The target is stringent starvation protein B.

Target sequence: MQNDNNKPIINYDSLTIQAMRNLVKNVLDDVSRNGLPNKHHFYITFITNYENVEIPKDIKSNYPDEMTIVIENSFWDLLVQENNFSLKLSFDGIKKILIIPFNSLIAFSDPYANFHLKFPKLDYNETEKLNSKSTDKINIVNIKDFKKDK

Starting nanobody sequence: QVQLVESGGGLVQPGGSLRLSCVASGFTFSSSSNYEDGWFRQAPGKEREGLSRIYNSPQGYTSYSDSVKGRFTISRDNAKNTVYLQMNSLKPEDTAVYYCARMDLSSYNIPYYTYWGQGTQVTVSS

In silico complex, binder last:
């Protein structure tokens, strides 16, 4: 066996998780352009107190740790960016904007396709954030612009 | 013990109406609790059919199968921990055992209906 003391270690766990987050990004990007196909609906669970998550304060008060949203009949203005997606959902008949970083996701499900993804919890995401390159900071600036829904 | 109990079934003539109720008990809810309730039915010799779903606030969405859209209405009274199915313009083909079920969305596990009621018989005949 060769001595590999200084050889970089390939982190397949991190690479696999990034690939799965990119899969969700690609699915949502296709939906933003082409609409949601018939019978499909998504359950997306994310960490509500994760950095750069933007949701209405009254909703965040009721969901301080995590929240599941449903994308089916009543969603608008789905926009996919490098590190997040945004959309409007109806809460008690009022459209509200949500901004959700892909790194805040802990689950994605499409029951019609029998397709389900799970992501590591907060501690892994905080560790990955500490190791992130400066490109994440550029996207963070864009996420802080929460705009009123009207 | 978590339980769902249906009521309001019975015999009704074609074109009539029934309102089913599903009372949930034994649940402990937090401010972050997410769940979805659904109504299903199964006629003799047929597969179980999903009819309608209602997601607990904050979104409050509802969904209907094509077979009941426009005739059935799902609703919820959170103070009574009860979900309803108002069934109008009933037809003989609506004859079945009707079940309520609840899906727990408070975790990131696979979303499926974990809790089921015992069912209530609905018979539509002249």
């Amino acid at each position: 066996m060769q001595n590999d003391n200084n050889k970089p270690i390939i982190n397949y766990d991190s690479l696999t998780i990034q690939a799965m987050r990119n899969l969700v990004k690609n699915v949502l990007d296709d939906v933003s352009r082409n609409g949601l196909p018939n019978k499909h609906h998504f359950y997306i669970t994310f960490i509500t107190n994760y950095e750069n998550v933007e949701i209405p304060k009254d909703i965040k008060s009721n969901y301080p740790d995590e929240m599941t949203i449903v994308i089916e009949n009543s969603f608008w203005d789905l926009l996919v960016q490098e590190n997040n997606f945004s959309l409007k959902l109806s809460f008690d008949g009022i459209k509200k904007i949500l901004i959700i970083p892909f790194n805040s996701l802990i689950a994605f499900s499409d029951p019609y396709a029998n397709f389900h993804l799970k992501f590591p919890k907060l501690d892994y995401n905080e560790t990955e954030k500490l190791n992130s390159k400066s490109t994440d900071k550029i996207n963070i600036v864009n996420i802080k612009d929460f705009k009123k829904d009207k | 013990q978590v339980q769902l109990v249906e009521s309001g079934g019975g015999l009704v003539q074609p074109g009539g109406s029934l309102r089913l109720s599903c009372v949930a008990s034994g649940f402990t809810f937090s401010s972050s609790s997410n769940y979805e309730d659904g109504w299903f039915r199964q006629a003799p010799g047929k597969e179980r059919e999903g009819l309608s779903r209602i997601y607990n606030s904050p979104q409050g969405y509802t969904s209907y199968s094509d077979s009941v859209k426009g005739r059935f209405t799902i609703s919820r009274d959170n103070a009574k921990n009860t979900v309803y199915l108002q069934m109008n313009s009933l037809k003989p083909e609506d004859t079945a055992v009707y079940y309520c079920a609840r899906m727990d969305l408070s975790s990131y596990n696979i979303p499926y209906y974990t809790y089921w009621g015992q069912g209530t018989q609905v018979t539509v005949s002249s």

All structures and binding outcomes described here are computational predictions, and none has been measured.

## Step 1: Position 108

The first replacement puts glycine in place of the binder's Tyr108 (numbering is sequential along each chain), a CDR3 residue that rests against target Ile106, Lys118 and Lys121. In this variant, the predicted hold on the target is stronger. Gly108 only grazes the surface, but binder Ser107 gains a backbone hydrogen bond to target Glu66, suggesting that a smaller, more flexible residue lets the loop settle. The variant becomes the parent sequence, on which further replacements are made.

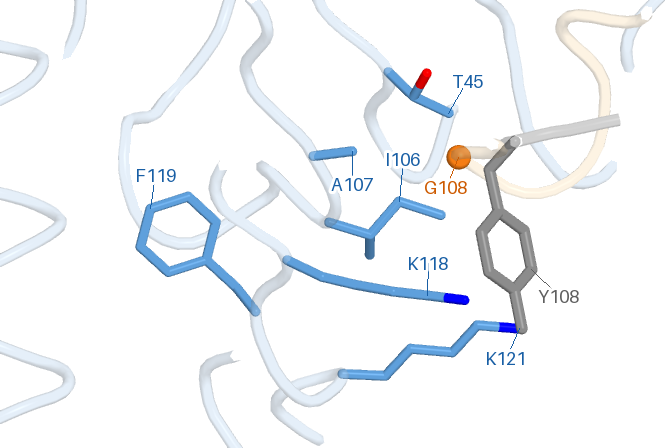
Glycine (orange) in place of binder Tyr108 (gray), with target residues including Ile106, Lys118 and Lys121 in blue. Throughout, dashed lines are the polar contacts of just the one model drawn; only those that persist from model to model count as bonds in the text.

## Step 2: Position 106

Binder Ser106 lightly contacts target Glu66. If lysine takes its place, binding is expected to stay flat. Despite its opposite charge, lysine also only brushes Glu66, apparently forming no useful salt bridge. Serine is retained.

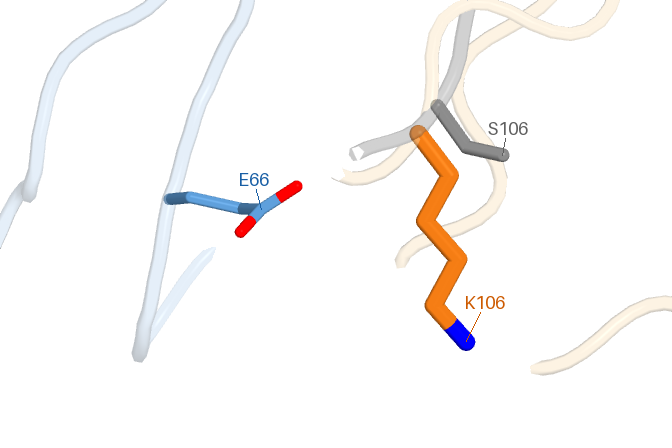
Lysine in place of binder Ser106, with target Glu66.

## Step 3: Position 111

Leucine is placed where binder Pro111, in CDR3, nestles against Tyr43, Ser109, Pro111 and His116 of the target. Predicted binding goes down. Leucine lies against target Ile143 instead, which probably does not compensate for leaving the proline's site. The parent sequence stands.

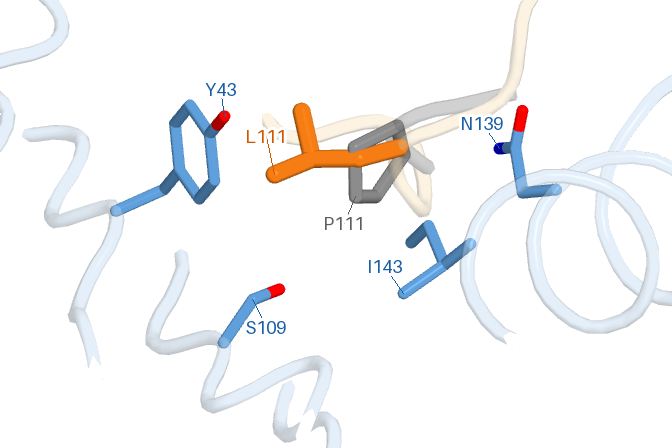
Leucine in place of binder Pro111, with the old binder laid onto the new pose near target Tyr43, Ser109 and Ile143.

## Step 4: Position 105

This step puts threonine in place of binder Leu105, which lies against target Tyr43 and Thr68 and hydrogen-bonds to the latter through its backbone. There is reason to expect far weaker binding. No reliable bound arrangement emerges; the shorter, more polar threonine may be unable to cover these strand residues. Leucine is kept.

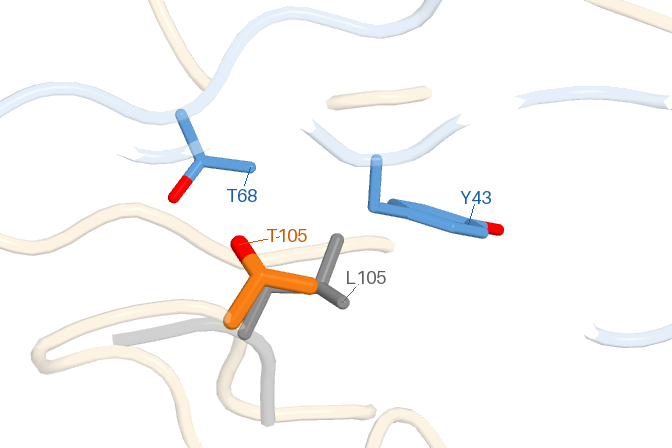
Threonine in place of binder Leu105, with target Tyr43 and Thr68.

## Step 5: Position 107

Isoleucine is tested in place of binder Ser107, whose backbone bonds to target Glu66. The variant loses predicted affinity. Isoleucine meets target Glu66 and Ile106, but the hydrogen bond disappears, perhaps because the branched side chain displaces the backbone. Serine stays.

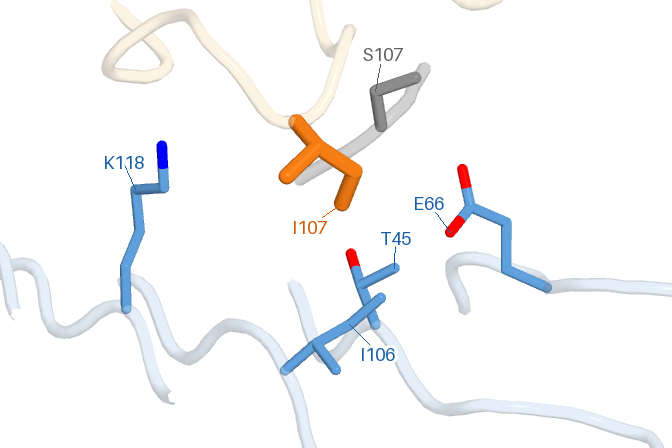
Isoleucine in place of binder Ser107, with target Glu66 and Ile106.

## Step 6: Position 57

In CDR2, binder Ser57 just reaches target Tyr63. With arginine in its place, the modelled hold on the target is unchanged. The contact remains marginal, so the added length and charge seem to find no partner. The replacement is not adopted.

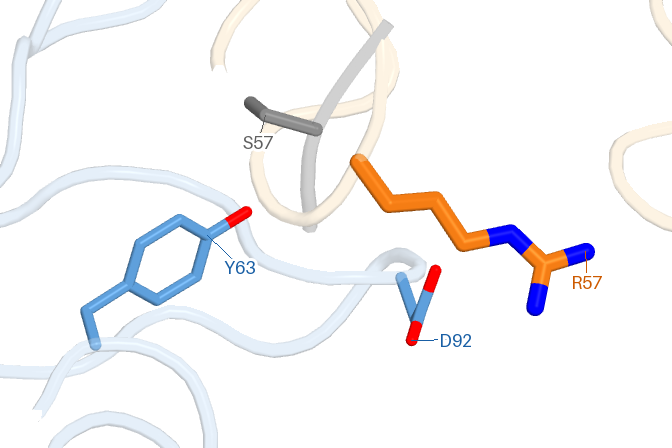
Arginine in place of binder Ser57, with target Tyr63 and Asp92.

## Step 7: Position 111

Asparagine is introduced in place of binder Pro111, which occupies the target patch around Tyr43 and His116. If this replacement is applied, binding is predicted to fall. Asparagine makes no lasting contact, although binder Ile110 now reaches target Ser109. A polar amide is probably a poor substitute for a nonpolar ring here, and proline remains.

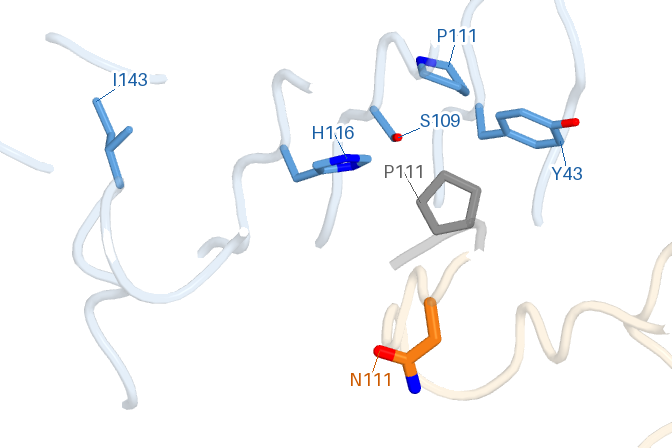
Asparagine in place of binder Pro111, with target Tyr43, Ser109, Pro111 and His116.

## Step 8: Position 111

Glycine in place of binder Pro111 removes the side chain from the same patch. Computed binding goes down. The pose shifts, glycine makes only glancing contacts, and binder Ile110 moves from target His116 to Tyr43 and Ser109. Binder Ser107 also loses its backbone bond to target Glu66, suggesting that proline's rigidity organizes the surrounding loop. The variant is set aside.

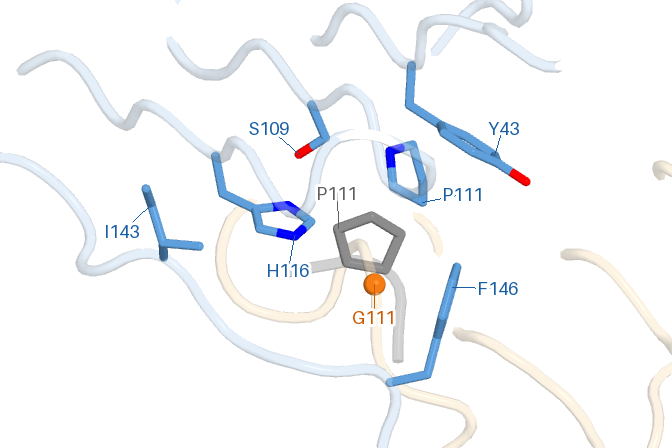
Glycine in place of binder Pro111, with target Tyr43, Ser109, His116 and Phe146.

## Step 9: Position 111

Tyrosine in place of binder Pro111 brings an aromatic ring to the position facing target Tyr43 and His116. There is reason to expect that this greatly weakens binding. The binder cannot be placed with confidence, plausibly because a site suited to compact proline cannot accommodate such bulk. The parent sequence is kept.

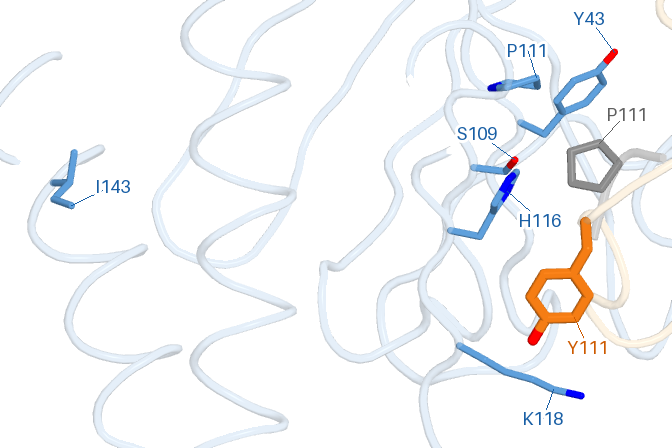
Tyrosine in place of binder Pro111, with target Tyr43, Ser109, Pro111 and His116.

## Step 10: Position 60

This step puts glutamine in place of binder Gly60, a CDR2 residue without persistent target contact. The variant gains predicted affinity. Gln60 forms a backbone-to-backbone hydrogen bond with target Ser90, rests against Ser90 and Asp92, and bonds to the backbone of Gly93. The backbone of binder Thr62 also gains a bond to target Asn73. Glutamine's reach and polarity probably help fasten CDR2 where a target strand runs into a loop. This variant becomes the parent sequence.

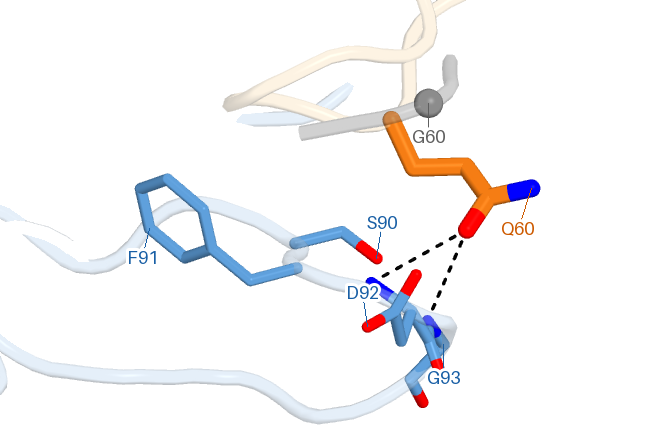
Glutamine in place of binder Gly60, with target Ser90, Phe91, Asp92 and Gly93.

## Step 11: Position 112

Binder Tyr112 has no stable contact with the target. With leucine in its place, the binder's predicted hold is about the same. Leucine is equally unengaged, so the position seems to contribute little directly. Tyrosine is retained.

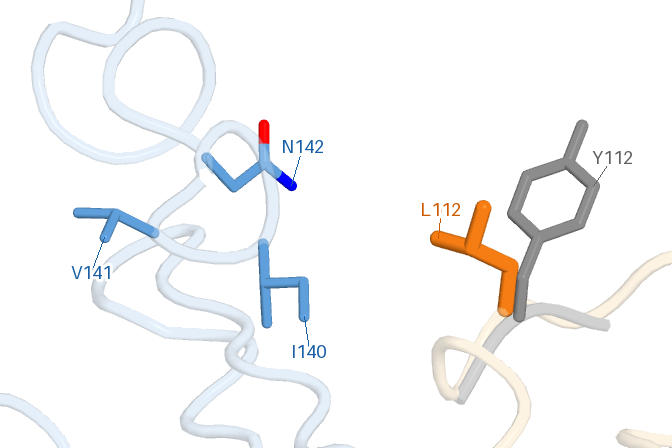
Leucine in place of binder Tyr112, with target Ile140, Val141 and Asn142.

## Step 12: Position 58

Binder Pro58 sits against a hydrophobic group of target residues: Ile59, Tyr63, Met67 and Phe91. If isoleucine takes its place, computed binding stays level. Isoleucine exchanges target Met67 for Asn62 and bonds to Tyr63 through its backbone, while binder Gln59 loses contact with target Leu89. The gains and losses appear to cancel, and proline stays.

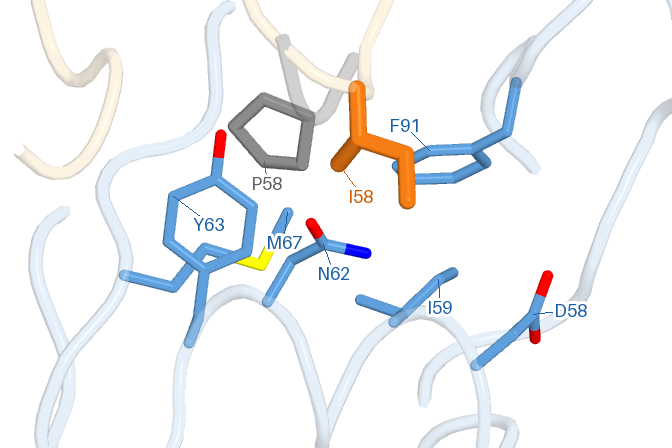
Isoleucine in place of binder Pro58, with target Ile59, Asn62, Tyr63, Met67 and Phe91.

## Step 13: Position 34

In CDR1, aspartate is tested in place of binder Asn34, which skims target Tyr63, Met67 and Thr68. Predicted binding declines. Aspartate holds no regular contact, and binder Gln60 loses its bond to target Gly93. A charge may be unfavorable beside these uncharged residues, though such light contacts explain the result only partly. Asparagine is kept.

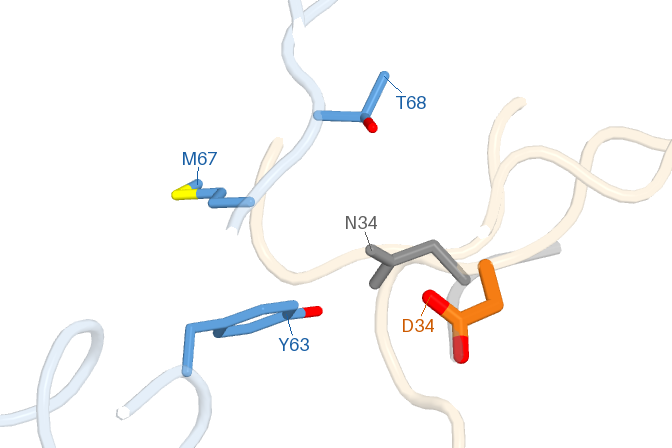
Aspartate in place of binder Asn34, with target Tyr63, Met67 and Thr68.

## Step 14: Position 58

Tyrosine in place of binder Pro58 presents a larger ring to target Ile59, Tyr63, Met67 and Phe91. There is reason to expect neither stronger nor weaker binding. Like isoleucine, tyrosine gives up Met67, keeps the other contacts and bonds to Tyr63 through its backbone. The site seems to tolerate varied hydrophobic shapes, and the parent sequence stands.

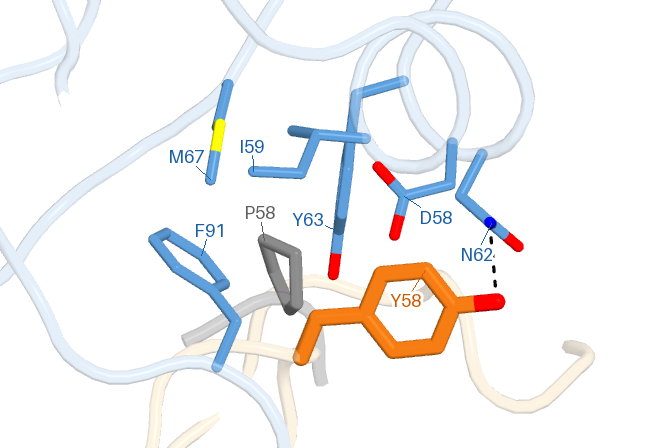
Tyrosine in place of binder Pro58, with target Ile59, Tyr63, Met67 and Phe91.

## Step 15: Position 111

Glycine in place of binder Pro111 is now tested in the parent sequence carrying Gln60, where proline still meets target Tyr43, Ser109, Pro111 and His116. The variant loses modelled affinity. The pose again shifts, and hydrogen bonds vanish between binder Ser107 and target Glu66, and between binder Arg53 and target Tyr43. The added CDR2 contacts apparently cannot stand in for proline, which is retained.

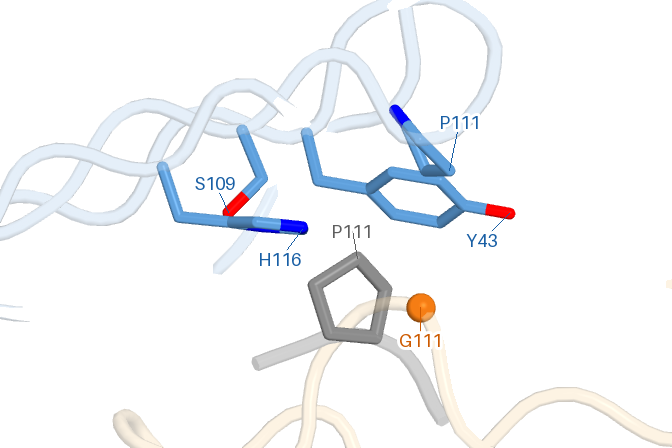
Glycine in place of binder Pro111, with target Tyr43, Ser109, Pro111 and His116.

## Step 16: Position 53

Binder Arg53 forms a salt bridge with target Glu72, hydrogen-bonds to Tyr43 and leans on His41 and Phe146. With glutamate in its place, the predicted hold on the target is weaker. Glutamate merely brushes Tyr43, and binder Thr62, Ser63 and Ser107 lose hydrogen bonds, although binder Asn34 gains a bond to target Thr68. Repulsion from target Glu72 is a likely cause, and arginine remains.

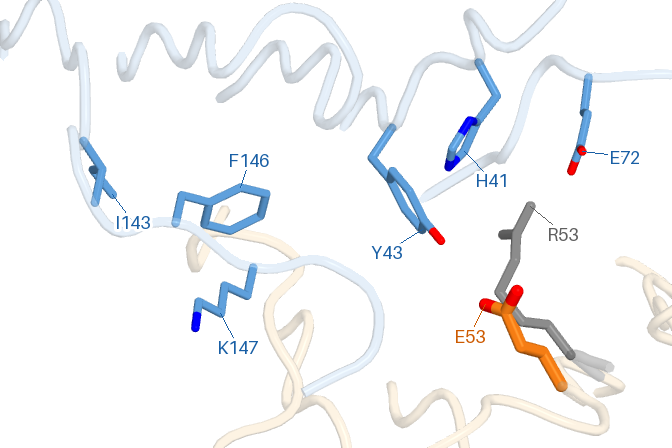
Glutamate in place of binder Arg53, with target His41, Tyr43, Glu72 and Phe146.

## Step 17: Position 61

Binder Tyr61 lies against target Val70 and Glu72 and hydrogen-bonds to the latter. If asparagine takes its place, binding is predicted to rise. Asn61 preserves the Val70 contact and the Glu72 bond, and adds a bond to the backbone of target Asn73. The short amide probably suits this polar loop well enough to outweigh a lost contact between binder Met103 and target Tyr43. This variant becomes the parent sequence.

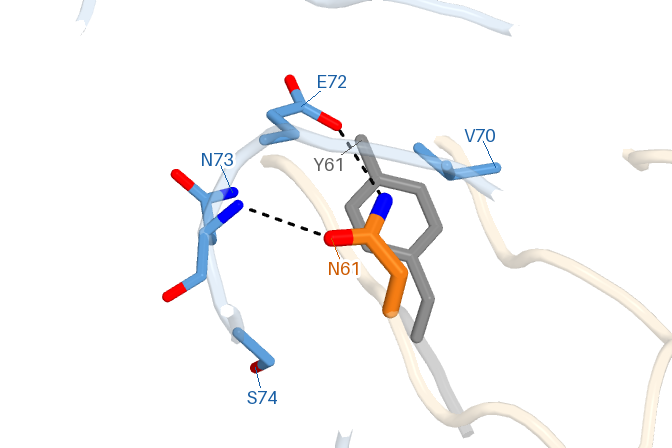
Asparagine in place of binder Tyr61, with target Val70, Glu72, Asn73 and Ser74.

## Step 18: Position 32

Valine is introduced in place of binder Ser32, which grazes target Asn62 and Tyr63. Predicted binding stays put. Valine makes no sustained contact, but there was probably little to lose. Serine is kept.

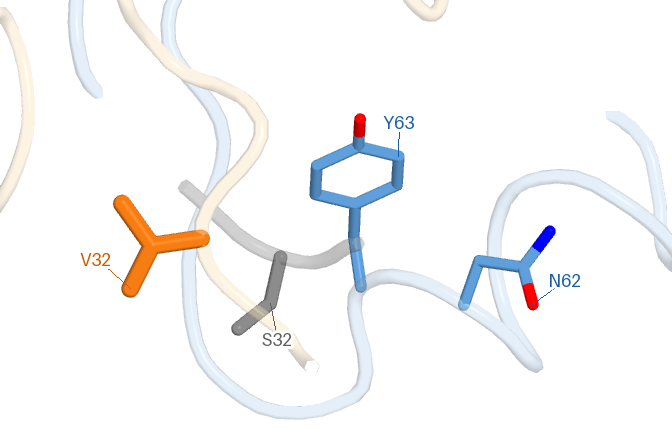
Valine in place of binder Ser32, with target Asn62 and Tyr63.

## What the predictions favor

The best design carries glycine in place of Tyr108, glutamine in place of Gly60 and asparagine in place of Tyr61. Its interface is modelled with confidence, and its predicted binding is far better than that of the start.

Final sequence: QVQLVESGGGLVQPGGSLRLSCVASGFTFSSSSNYEDGWFRQAPGKEREGLSRIYNSPQQNTSYSDSVKGRFTISRDNAKNTVYLQMNSLKPEDTAVYYCARMDLSSGNIPYYTYWGQGTQVTVSS

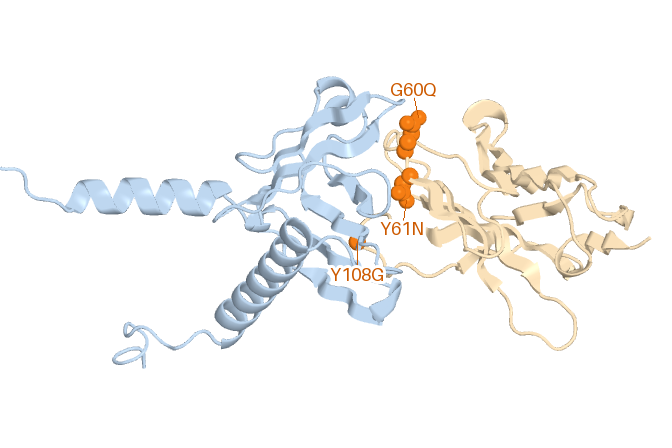
The final complex, with the target pale blue, the binder pale orange and the side chains that differ from the start as orange spheres.

In the binder's CDR3, the predictions favor nonpolar anchors on the target's strands: leucine at 105 against target Tyr43 and Thr68, and compact, rigid proline at 111 against target Tyr43, Ser109 and His116. Between these anchors they favor small residues, serine at 107 and glycine at 108, which appear to let the backbone bond to target Glu66.

In CDR2, they favor positively charged arginine at 53 opposite target Glu72, glutamine at 60 along target Ser90 to Gly93, and asparagine at 61 beside target Glu72 and Asn73. Binder position 58 accepts proline, isoleucine or tyrosine against the hydrophobic patch around target Phe91, while the replacements tried at peripheral binder positions 32, 57, 106 and 112 matter little. The binder features that the predictions advise against are negative charge at 34 or 53, a short polar residue at 105, branched bulk at 107 and loss of the proline at 111.